The target was an acyltransferase family protein: MGSFAAFSANSALSWPPDPRTLAQLLLTLFQTEVWVEGKEHVPAGPLVVVSNHRSFLDAPVLIAGLDRPIRFACHYYLAQVPLLREIALALDCIPLKQGSRQQIHFFRQAQASLAAGVGVGIFPEGAEQITRETSPGEVGRFQPGFAHLALAAAVDPLPILPVAVWAQEEWRGMDIPMAFFRWFDPTEPRFQQEGGHPVVLYRRVVLRVGSPLWVGRKQRQGSRRERMQVIQELTAAAREQVRLGLAER

The starting nanobody, numbered sequentially along the chain, was: EVQLVESGGGLVQPGGSLRLSCAASGFTYNISVASWVRQAPGKGLEWVATISPSGMGTDYVDSVKGRFTISRDNAKKSLYLQMNSLRAEDTAVYYCAAYQMMFAVEPKASVYRGQGTLVTVSS

Co-folded model of the target and the binder:
């Protein structure tokens, strides 16, 4: 039996070492039921998971449902807010803030994780998507960063796994005022907006796993123009599979 | 200084066995996710197997399932790969890799990989 309390003094930088256990505990705490369709599509080994994003529960839901070590990109402000910082660290998230320096850091960490056999999760609708009100079947435009990551990775082959997070039953809490977040990070542009940050919590959610999009030597070779076309095709294909997963009933 | 040193590679005939070892130092190994990856001549880096920090979770690429076993000894800061029923297509340089859980938003890398050990499966 594993032990949550069996940390050595040398592991003082970490909480329990298994982010999947924390994800399960969070889902239990929030009484979130998770169902998975298409789990047979999940490839072994490192992968890039992409999905729609509506809730801070999305990463825990995906980690627990896919039952894989996956490091999700997370909003940088989580590193600034006490308690949220400790949760993000325990889930082993990779913080991302807009700006070229922070994007380089994220990219480097993600590449290294894949090379070590650890999955990476990205919400390609962008960080702003979670700050606006959305419906369960809605999917926004996908940014191509995950496809750039997959083409640049040393691991060959590397799958991109699109997953739709479909909320069958959810609760919406009161918005959190942007002023609260500005207190912890007054320079973050997202917090300069008027209004509040929506809170969506899932009671019942279905993960609909799409077909993997494989990135191998064929996708990586060719001219810069040809590789950009592959990136556009991968981005569109991933979004379409998420959209289809959200359209099923 | 962080070090990962692989050993145990060599020449073996098809159907034979080898046990690869990886000794880790200079970081907190017992909280790391550890993996074996390999690179065959003329090919990209292929993931082979991963083991969770506790040793309870393992995963393998399909081509080696049933033949290879990944294991670890956290007290000795060591990772192992038992390779049985070796085939010519298993010929590669094998690298161990470890990912140490990142605690804070820092630029330092938390992933380490060794220099590799050559495995040749040939008559």
């Amino acid at each position: 039996m594993g032990s949550f309390a069996a940390f050595s003094a040398n592991s003082a930088l970490s909480w329990p070492p298994d982010p999947r256990t924390l994800a399960q505990l969070l889902l239990t705490l929030f009484q979130t039921e998770v169902w998975v369709e298409g789990k047979e599509h999940v490839p072994a080994g490192p992968l890039v998971v992409v999905s729609n994003h509506r809730s801070f529960l999305d990463a825990p839901v995906l980690i627990a449902g896919l039952d894989r070590p996956i490091r999700f990109a997370c909003h940088y402000y989580l590193a600034q807010v006490p308690l949220l910082r400790e949760i993000a660290l325990a889930l082993d998230c990779i913080p991302l803030k807009q700006g070229s320096r922070q994007q380089i850091h994220f990219f480097r960490q993600a590449q290294a994780s894949l090379a070590a056999g650890v999955g990476v999760g990205i919400f390609p609708e962008g960080a702003e998507q979670i700050t606006r009100e959305t419906s369960p079947g809605e999917v926004g435009r996908f940014q191509p960063g995950f496809a750039h990551l997959a083409l640049a990775a040393a691991v060959d082959p590397l799958p991109i796994l699109p997953v739709a997070v479909w909320a069958q039953e959810e609760w919406r809490g009161m918005d959190i005022p942007m002023a609260f977040f500005r207190w912890f990070d007054p320079t973050e542009p997202r917090f300069q907006q008027e209004g509040g940050h929506p809170v969506v919590l899932y009671r019942r959610v279905v993960l609909r796993v799409g077909s993997p999009l494989w990135v191998g030597r064929k996708q990586r070779q060719g001219s810069r123009r040809e590789r950009m076309q592959v990136i556009q095709e991968l981005t569109a294909a991933a979004r379409e599979q998420v959209r289809l997963g959200l359209a099923e009933r | 200084e962080v070090q990962l040193v692989e050993s145990g590679g060599g020449l073996v005939q098809p159907g034979g066995s080898l046990r690869l070892s990886c000794a880790a130092s200079g970081f907190t190994y017992n909280i790391s996710v550890a993996s074996w990856v390999r690179q065959a001549p003329g090919k990209g880096l292929e993931w082979v197997a991963t083991i969770s920090p506790s040793g309870m979770g393992t995963d393998y690429v399909d081509s080696v399932k049933g033949r290879f076993t990944i294991s670890r000894d956290n007290a000795k800061k060591s990772l192992y790969l038992q390779m049985n029923s070796l085939r010519a297509e298993d010929t590669a340089v094998y690298y161990c890799a470890a990912y140490q859980m990142m605690f804070a938003v820092e630029p330092k890398a938390s992933v380490y990989r060794g220099q590799g050990t050559l495995v040749t499966v040939s008559s």

All structures and binding outcomes here were computer predictions based on a modelled interface, not measurements.

In the first step, the Thr50Ile variant was predicted to bind far worse than the starting design, which remained the reference. The binder's Thr50, in CDR2, only grazed the target's Ala116 and Gly117, and with isoleucine there the binder could not be placed reliably. So light a contact did not explain the size of the loss, though the extra bulk or the missing hydroxyl may have mattered.

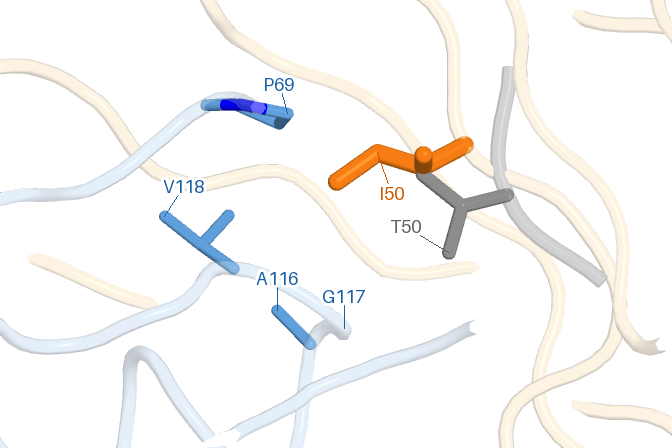
Thr50Ile beside target Pro69, Ala116, Gly117 and Val118, with the old side chain in gray, the new one in orange and target residues in blue. Here and below, any dashes link polar atoms that lie close in one sampled model; the text goes by what most predictions agree on, which may be fewer bonds.

The predicted effect of Tyr99Glu on binding was strongly negative. In CDR3, Tyr99 had hydrogen-bonded to the target's Arg71 and Asp92 and rested against both, as well as Val118. The glutamate variant had no convincing binding mode. Although a carboxylate could in principle pair with Arg71, losing the ring and bringing a negative charge near Asp92 probably outweighed that.

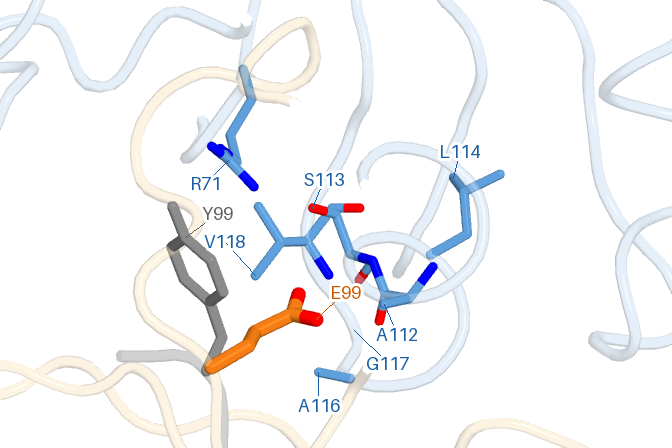
Tyr99Glu with target residues including Arg71, Ala116 and Val118.

In the model, Tyr99Asp made the binder far less sticky toward the target. Again, no dependable complex emerged. Aspartate carries the same charge as glutamate with less reach, so it was presumably no better at filling the space tyrosine had occupied among the target's Arg71, Asp92 and Val118.

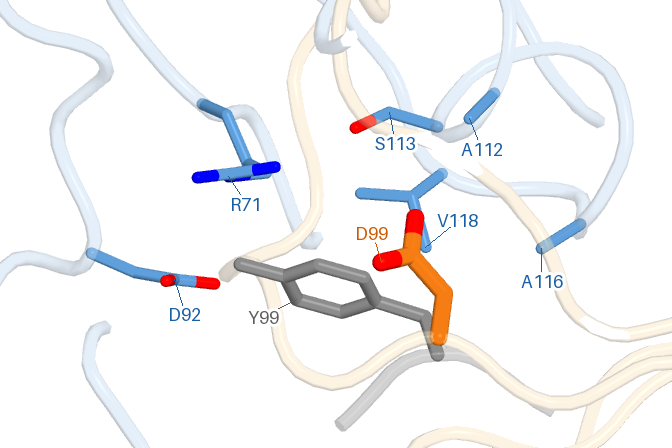
Tyr99Asp with target residues including Arg71, Asp92 and Val118.

Tyr99Phe made the nanobody a far poorer predicted binder. Phenylalanine kept the ring and lacked only the hydroxyl, yet its placement on the target was just as unresolved. This suggested that aromatic packing alone was insufficient, and that position 99 also needed to hydrogen-bond to the target's Arg71 or Asp92.

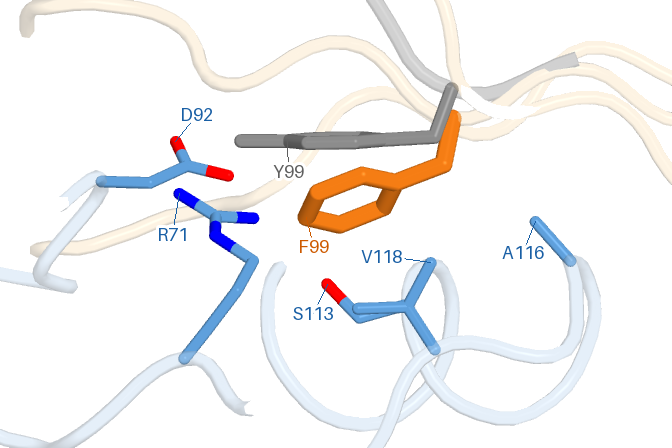
Tyr99Phe among target Arg71, Asp92, Ser113, Ala116 and Val118.

The computed verdict on Thr28Ala was that binding worsened. Thr28, in CDR1, had no consistent contact with the target, but the alanine variant failed to settle into a credible pose. The contacts offered no explanation; an effect on the loop's shape was one possibility.

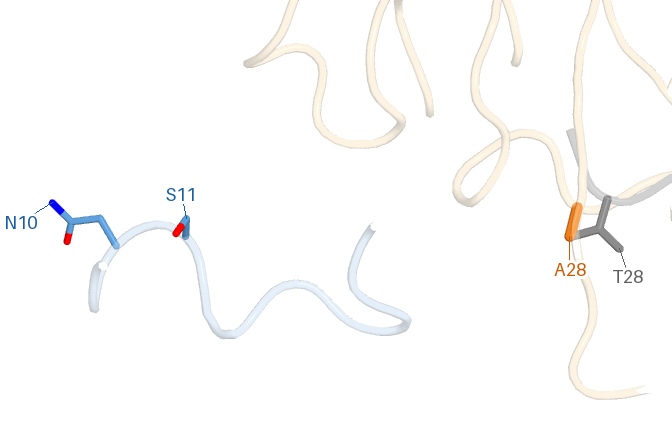
Thr28Ala with target Asn10 and Ser11.

The Ser35Met variant was expected to bind far worse. Ser35, in CDR1, had hydrogen-bonded to the backbone of the target's Ala116, and methionine left the complex poorly defined. The likely problem was exchanging a small hydroxyl group, suited to a close approach to the main chain, for a long nonpolar side chain that needed more room.

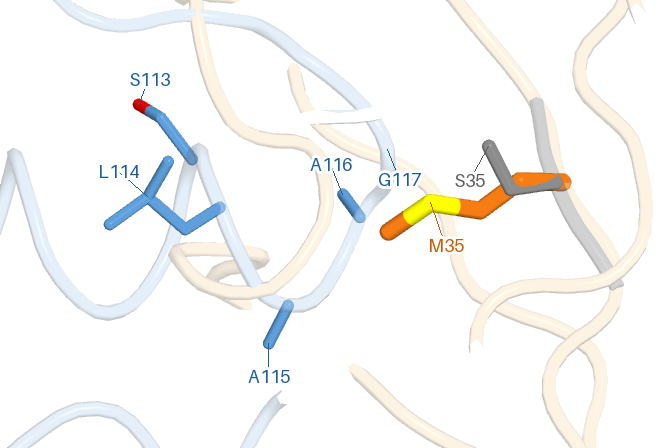
Ser35Met beside the target stretch from Ser113 to Gly117.

Phe103Met had a positive effect on predicted binding and became the reference. In CDR3, phenylalanine had leaned on the target's Leu89, whereas methionine only brushed it. Elsewhere, the binder's Asn30 gained a hydrogen bond to the backbone of target Trp15, and its Tyr99 lost the one to target Arg71. The local contact did not account for the gain, but a slimmer, more flexible side chain may have let the loops settle differently.

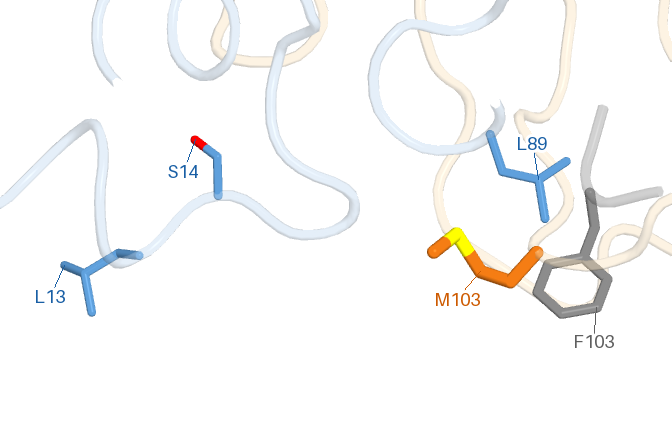
Phe103Met with target Leu13, Ser14 and Leu89.

On that background, Ala104Arg left the modelled binder less sticky. Ala104, in CDR3, had made glancing contact with the target's Leu89. Arginine found no lasting partner, and the bond from binder Asn30 to target Trp15 disappeared. A long, charged side chain probably had little to gain beside a leucine.

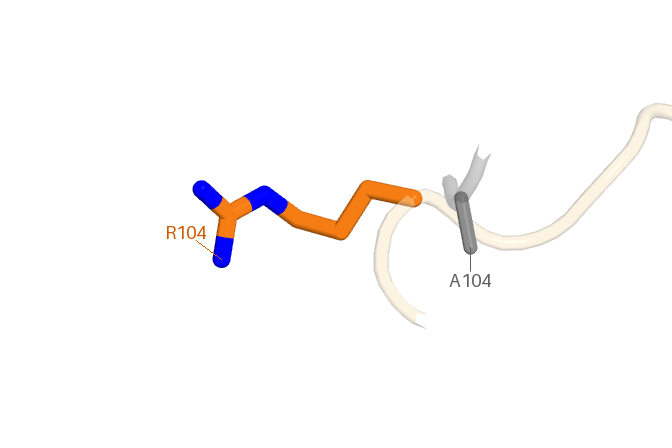
Ala104Arg, with no target residue near enough to be drawn.

Val105Lys made the binder's predicted hold on the target far weaker. Val105, also in CDR3, had sat against the target's Leu89; lysine kept no regular contact, and the binder shifted. Replacing a compact hydrophobic group with a charged one plausibly released this part of the loop. The Phe103Met design stayed the reference.

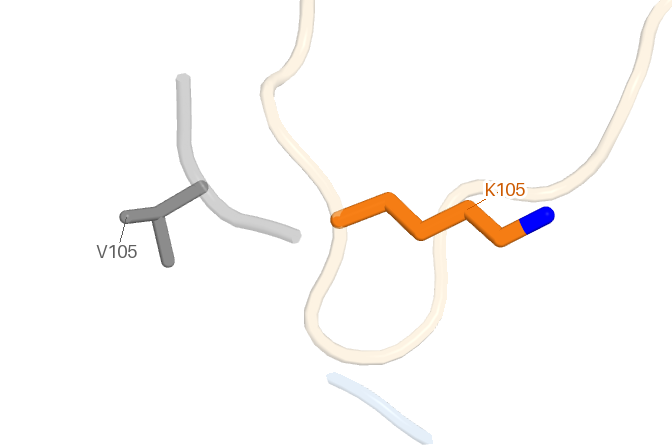
Val105Lys, with no target residue within drawing distance.

For Asn30Leu/Val33Ile/Tyr99Trp, the computed verdict was improved binding, and all three substitutions were carried forward. In CDR1, Leu30 exchanged the backbone hydrogen bond to target Trp15 for packing against Trp15 and Pro16. Ile33 kept valine's contact with target Val118 but not the one with Pro69. Trp99 retained the hydrogen bond to target Asp92 and the packing against Asp92 and Val118, and also lay against Arg71. An indole offers both a broad face and a hydrogen-bond donor, which fitted the earlier results at position 99.

The binder also moved. Its Ser32 bonded to target Asp92, its Val37 and Trp47 met target Ala116 and Gly117 respectively, and its Leu45 lost a main-chain bond with target Asp156. No single substitution could be given the credit.

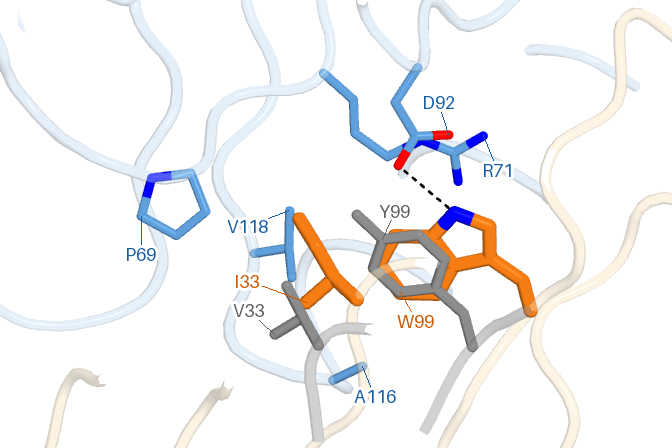
Tyr99Trp and Val33Ile with target Pro69, Arg71, Asp92, Ala116 and Val118.

The Leu30Asn variant was predicted to bind far better and became the reference. Leucine had covered the target's Trp15 and Pro16, while the restored asparagine touched only Pro16. As the pose changed, binder Ser32 moved its hydrogen bond from target Asp92 to the backbone of Pro17, and framework Leu45 gained packing and a main-chain bond with target Ala154. The contacts just acquired by the binder's Val37 and Trp47 were lost.

Leucine had apparently been a burden despite its extra packing, perhaps because it favored a poorer overall fit. The preceding gain therefore seemed to belong to Val33Ile/Tyr99Trp, a pair that was never separated.

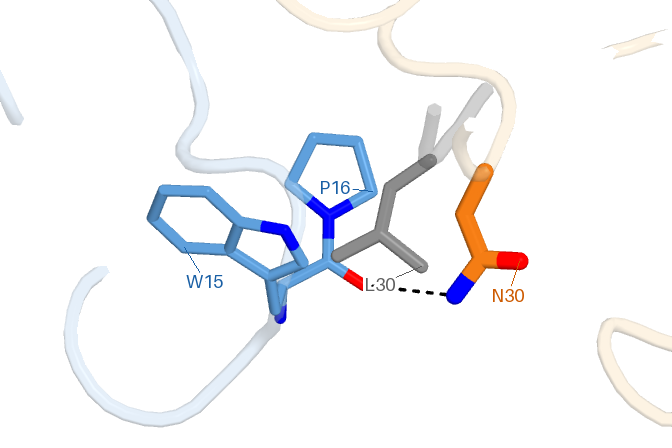
Leu30Asn beside target Trp15 and Pro16.

The modelled effect of Ala104Phe on binding was negative. Neither side chain made steady contact with the target from this CDR3 position. The binder's Ile33 and Met101 picked up target Asp18, but its Ser32 lost the bond to target Pro17. The cost was presumably indirect, with the ring, like arginine before it, disturbing how the loops sat.

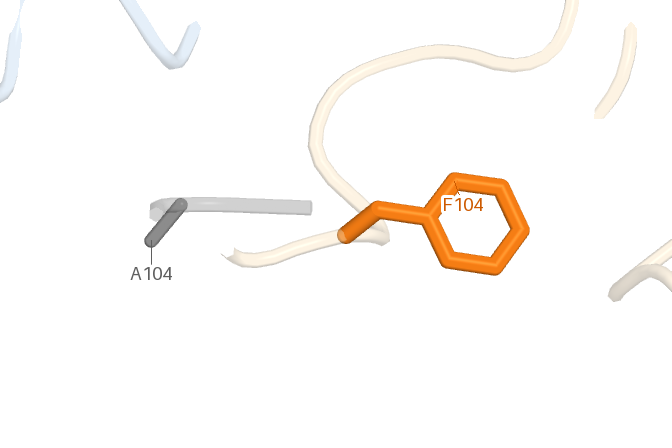
Ala104Phe, with no target residue close enough to show.

Ser32Phe rendered the binder far less sticky in the prediction. It removed the CDR1 hydroxyl that had bonded to the backbone of target Pro17, and no trustworthy pose remained. A phenyl ring could not replace that bond and was probably too large to sit so near the target's main chain.

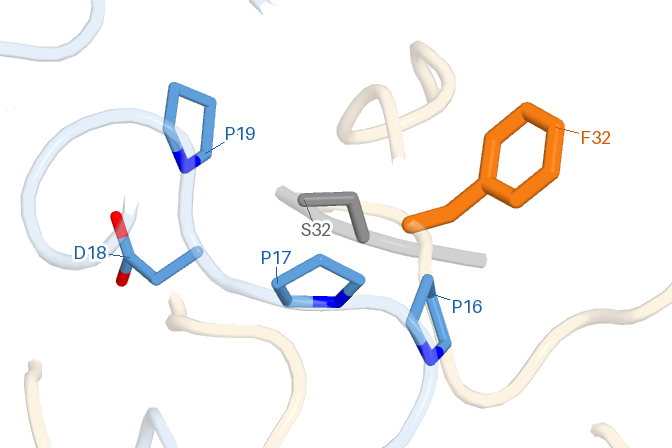
Ser32Phe beside target Pro16, Pro17, Asp18 and Pro19.

Met101Tyr made no appreciable difference to predicted binding, so the reference kept methionine. In CDR3, Met101 had rested on the target's Pro16. Tyrosine instead lay along Pro17, Asp18 and Pro19 and hydrogen-bonded to the Pro17 backbone, while binder Ser32 lost its own bond to that residue. The gains and losses appeared to cancel.

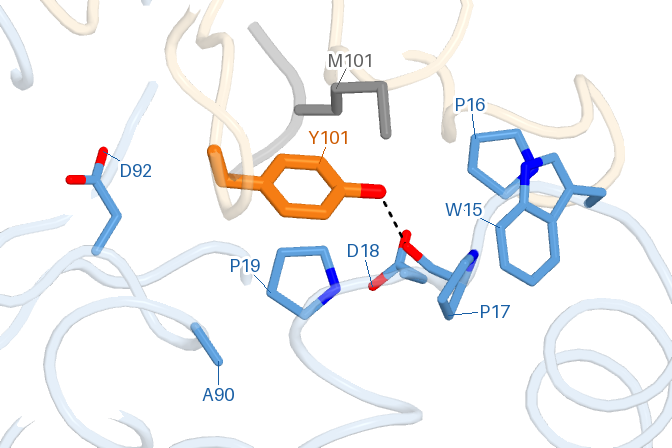
Met101Tyr with target Trp15 through Pro19, Ala90 and Asp92.

The computed verdict on Asn30Trp/Ile31Phe/Ser110Gln was much worse binding. In CDR1, Trp30 gave up asparagine's contact with target Pro16, while Phe31 pressed against that proline, which isoleucine had only skimmed. In CDR3, Gln110 lost serine's hydrogen bond to target Asp92 and found no replacement.

The binder shifted, bringing its Trp47 onto target Gly117, its Pro53 onto target Pro19 and its Ser52 into a hydrogen bond with target Asp18. Meanwhile, its Ser32 let go of target Pro17, and its Leu45 lost both packing with target Ala115 and the main-chain bond with Ala154. The larger side chains may have pushed the binder off these anchors, though the blame could not be divided among them.

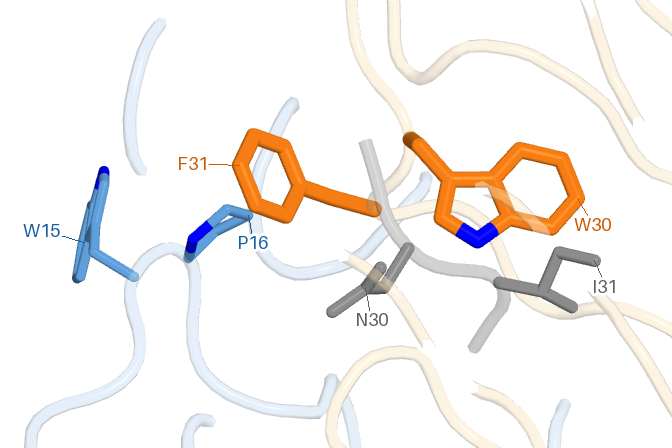
Asn30Trp and Ile31Phe beside target Trp15 and Pro16.

The highest-ranked design was thus the reference obtained with Leu30Asn, which differed from the start by Val33Ile/Tyr99Trp/Phe103Met. It was predicted to bind far better than the start, and its interface was modelled with confidence.

Its sequence was: EVQLVESGGGLVQPGGSLRLSCAASGFTYNISIASWVRQAPGKGLEWVATISPSGMGTDYVDSVKGRFTISRDNAKKSLYLQMNSLRAEDTAVYYCAAWQMMMAVEPKASVYRGQGTLVTVSS

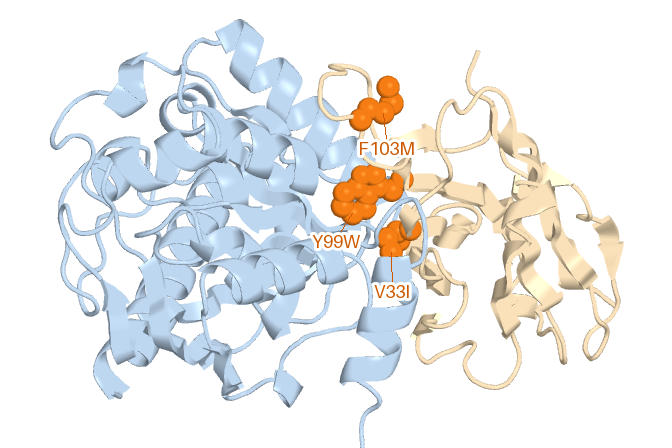
The whole final complex, with the target in pale blue, the binder in pale orange and the side chains that differ from the start as orange spheres.

Taken together, the predictions favored an aromatic side chain able to donate a hydrogen bond at binder position 99. Tryptophan there, accompanied by Ile33, bonded to target Asp92 and also packed against Pro19, Pro69, Arg71 and Val118. Small hydroxyl side chains suited binder positions 32, 35 and probably 110, where serines reached the target's Pro17 backbone, Ala116 backbone and Asp92 respectively. The models also preferred asparagine to leucine at 30 and methionine to phenylalanine at 103, and favored keeping Thr28, Thr50, Ala104 and Val105. Position 101 accepted methionine or tyrosine.

Much of the remaining interface came from nonpolar binder residues that were never varied. Leu45 paired its backbone with target Ala154 and Asp156, Trp47 covered target Ala44 to Pro46, and Ala97 and Val111 met the target helix around Ala116. The predictions argued against an acid or a ring without a donor at binder position 99, bulk at 32, 35 or 104, and lysine at 105. They also suggested that added packing was seldom worth the loss of a hydrogen bond to the target's backbone.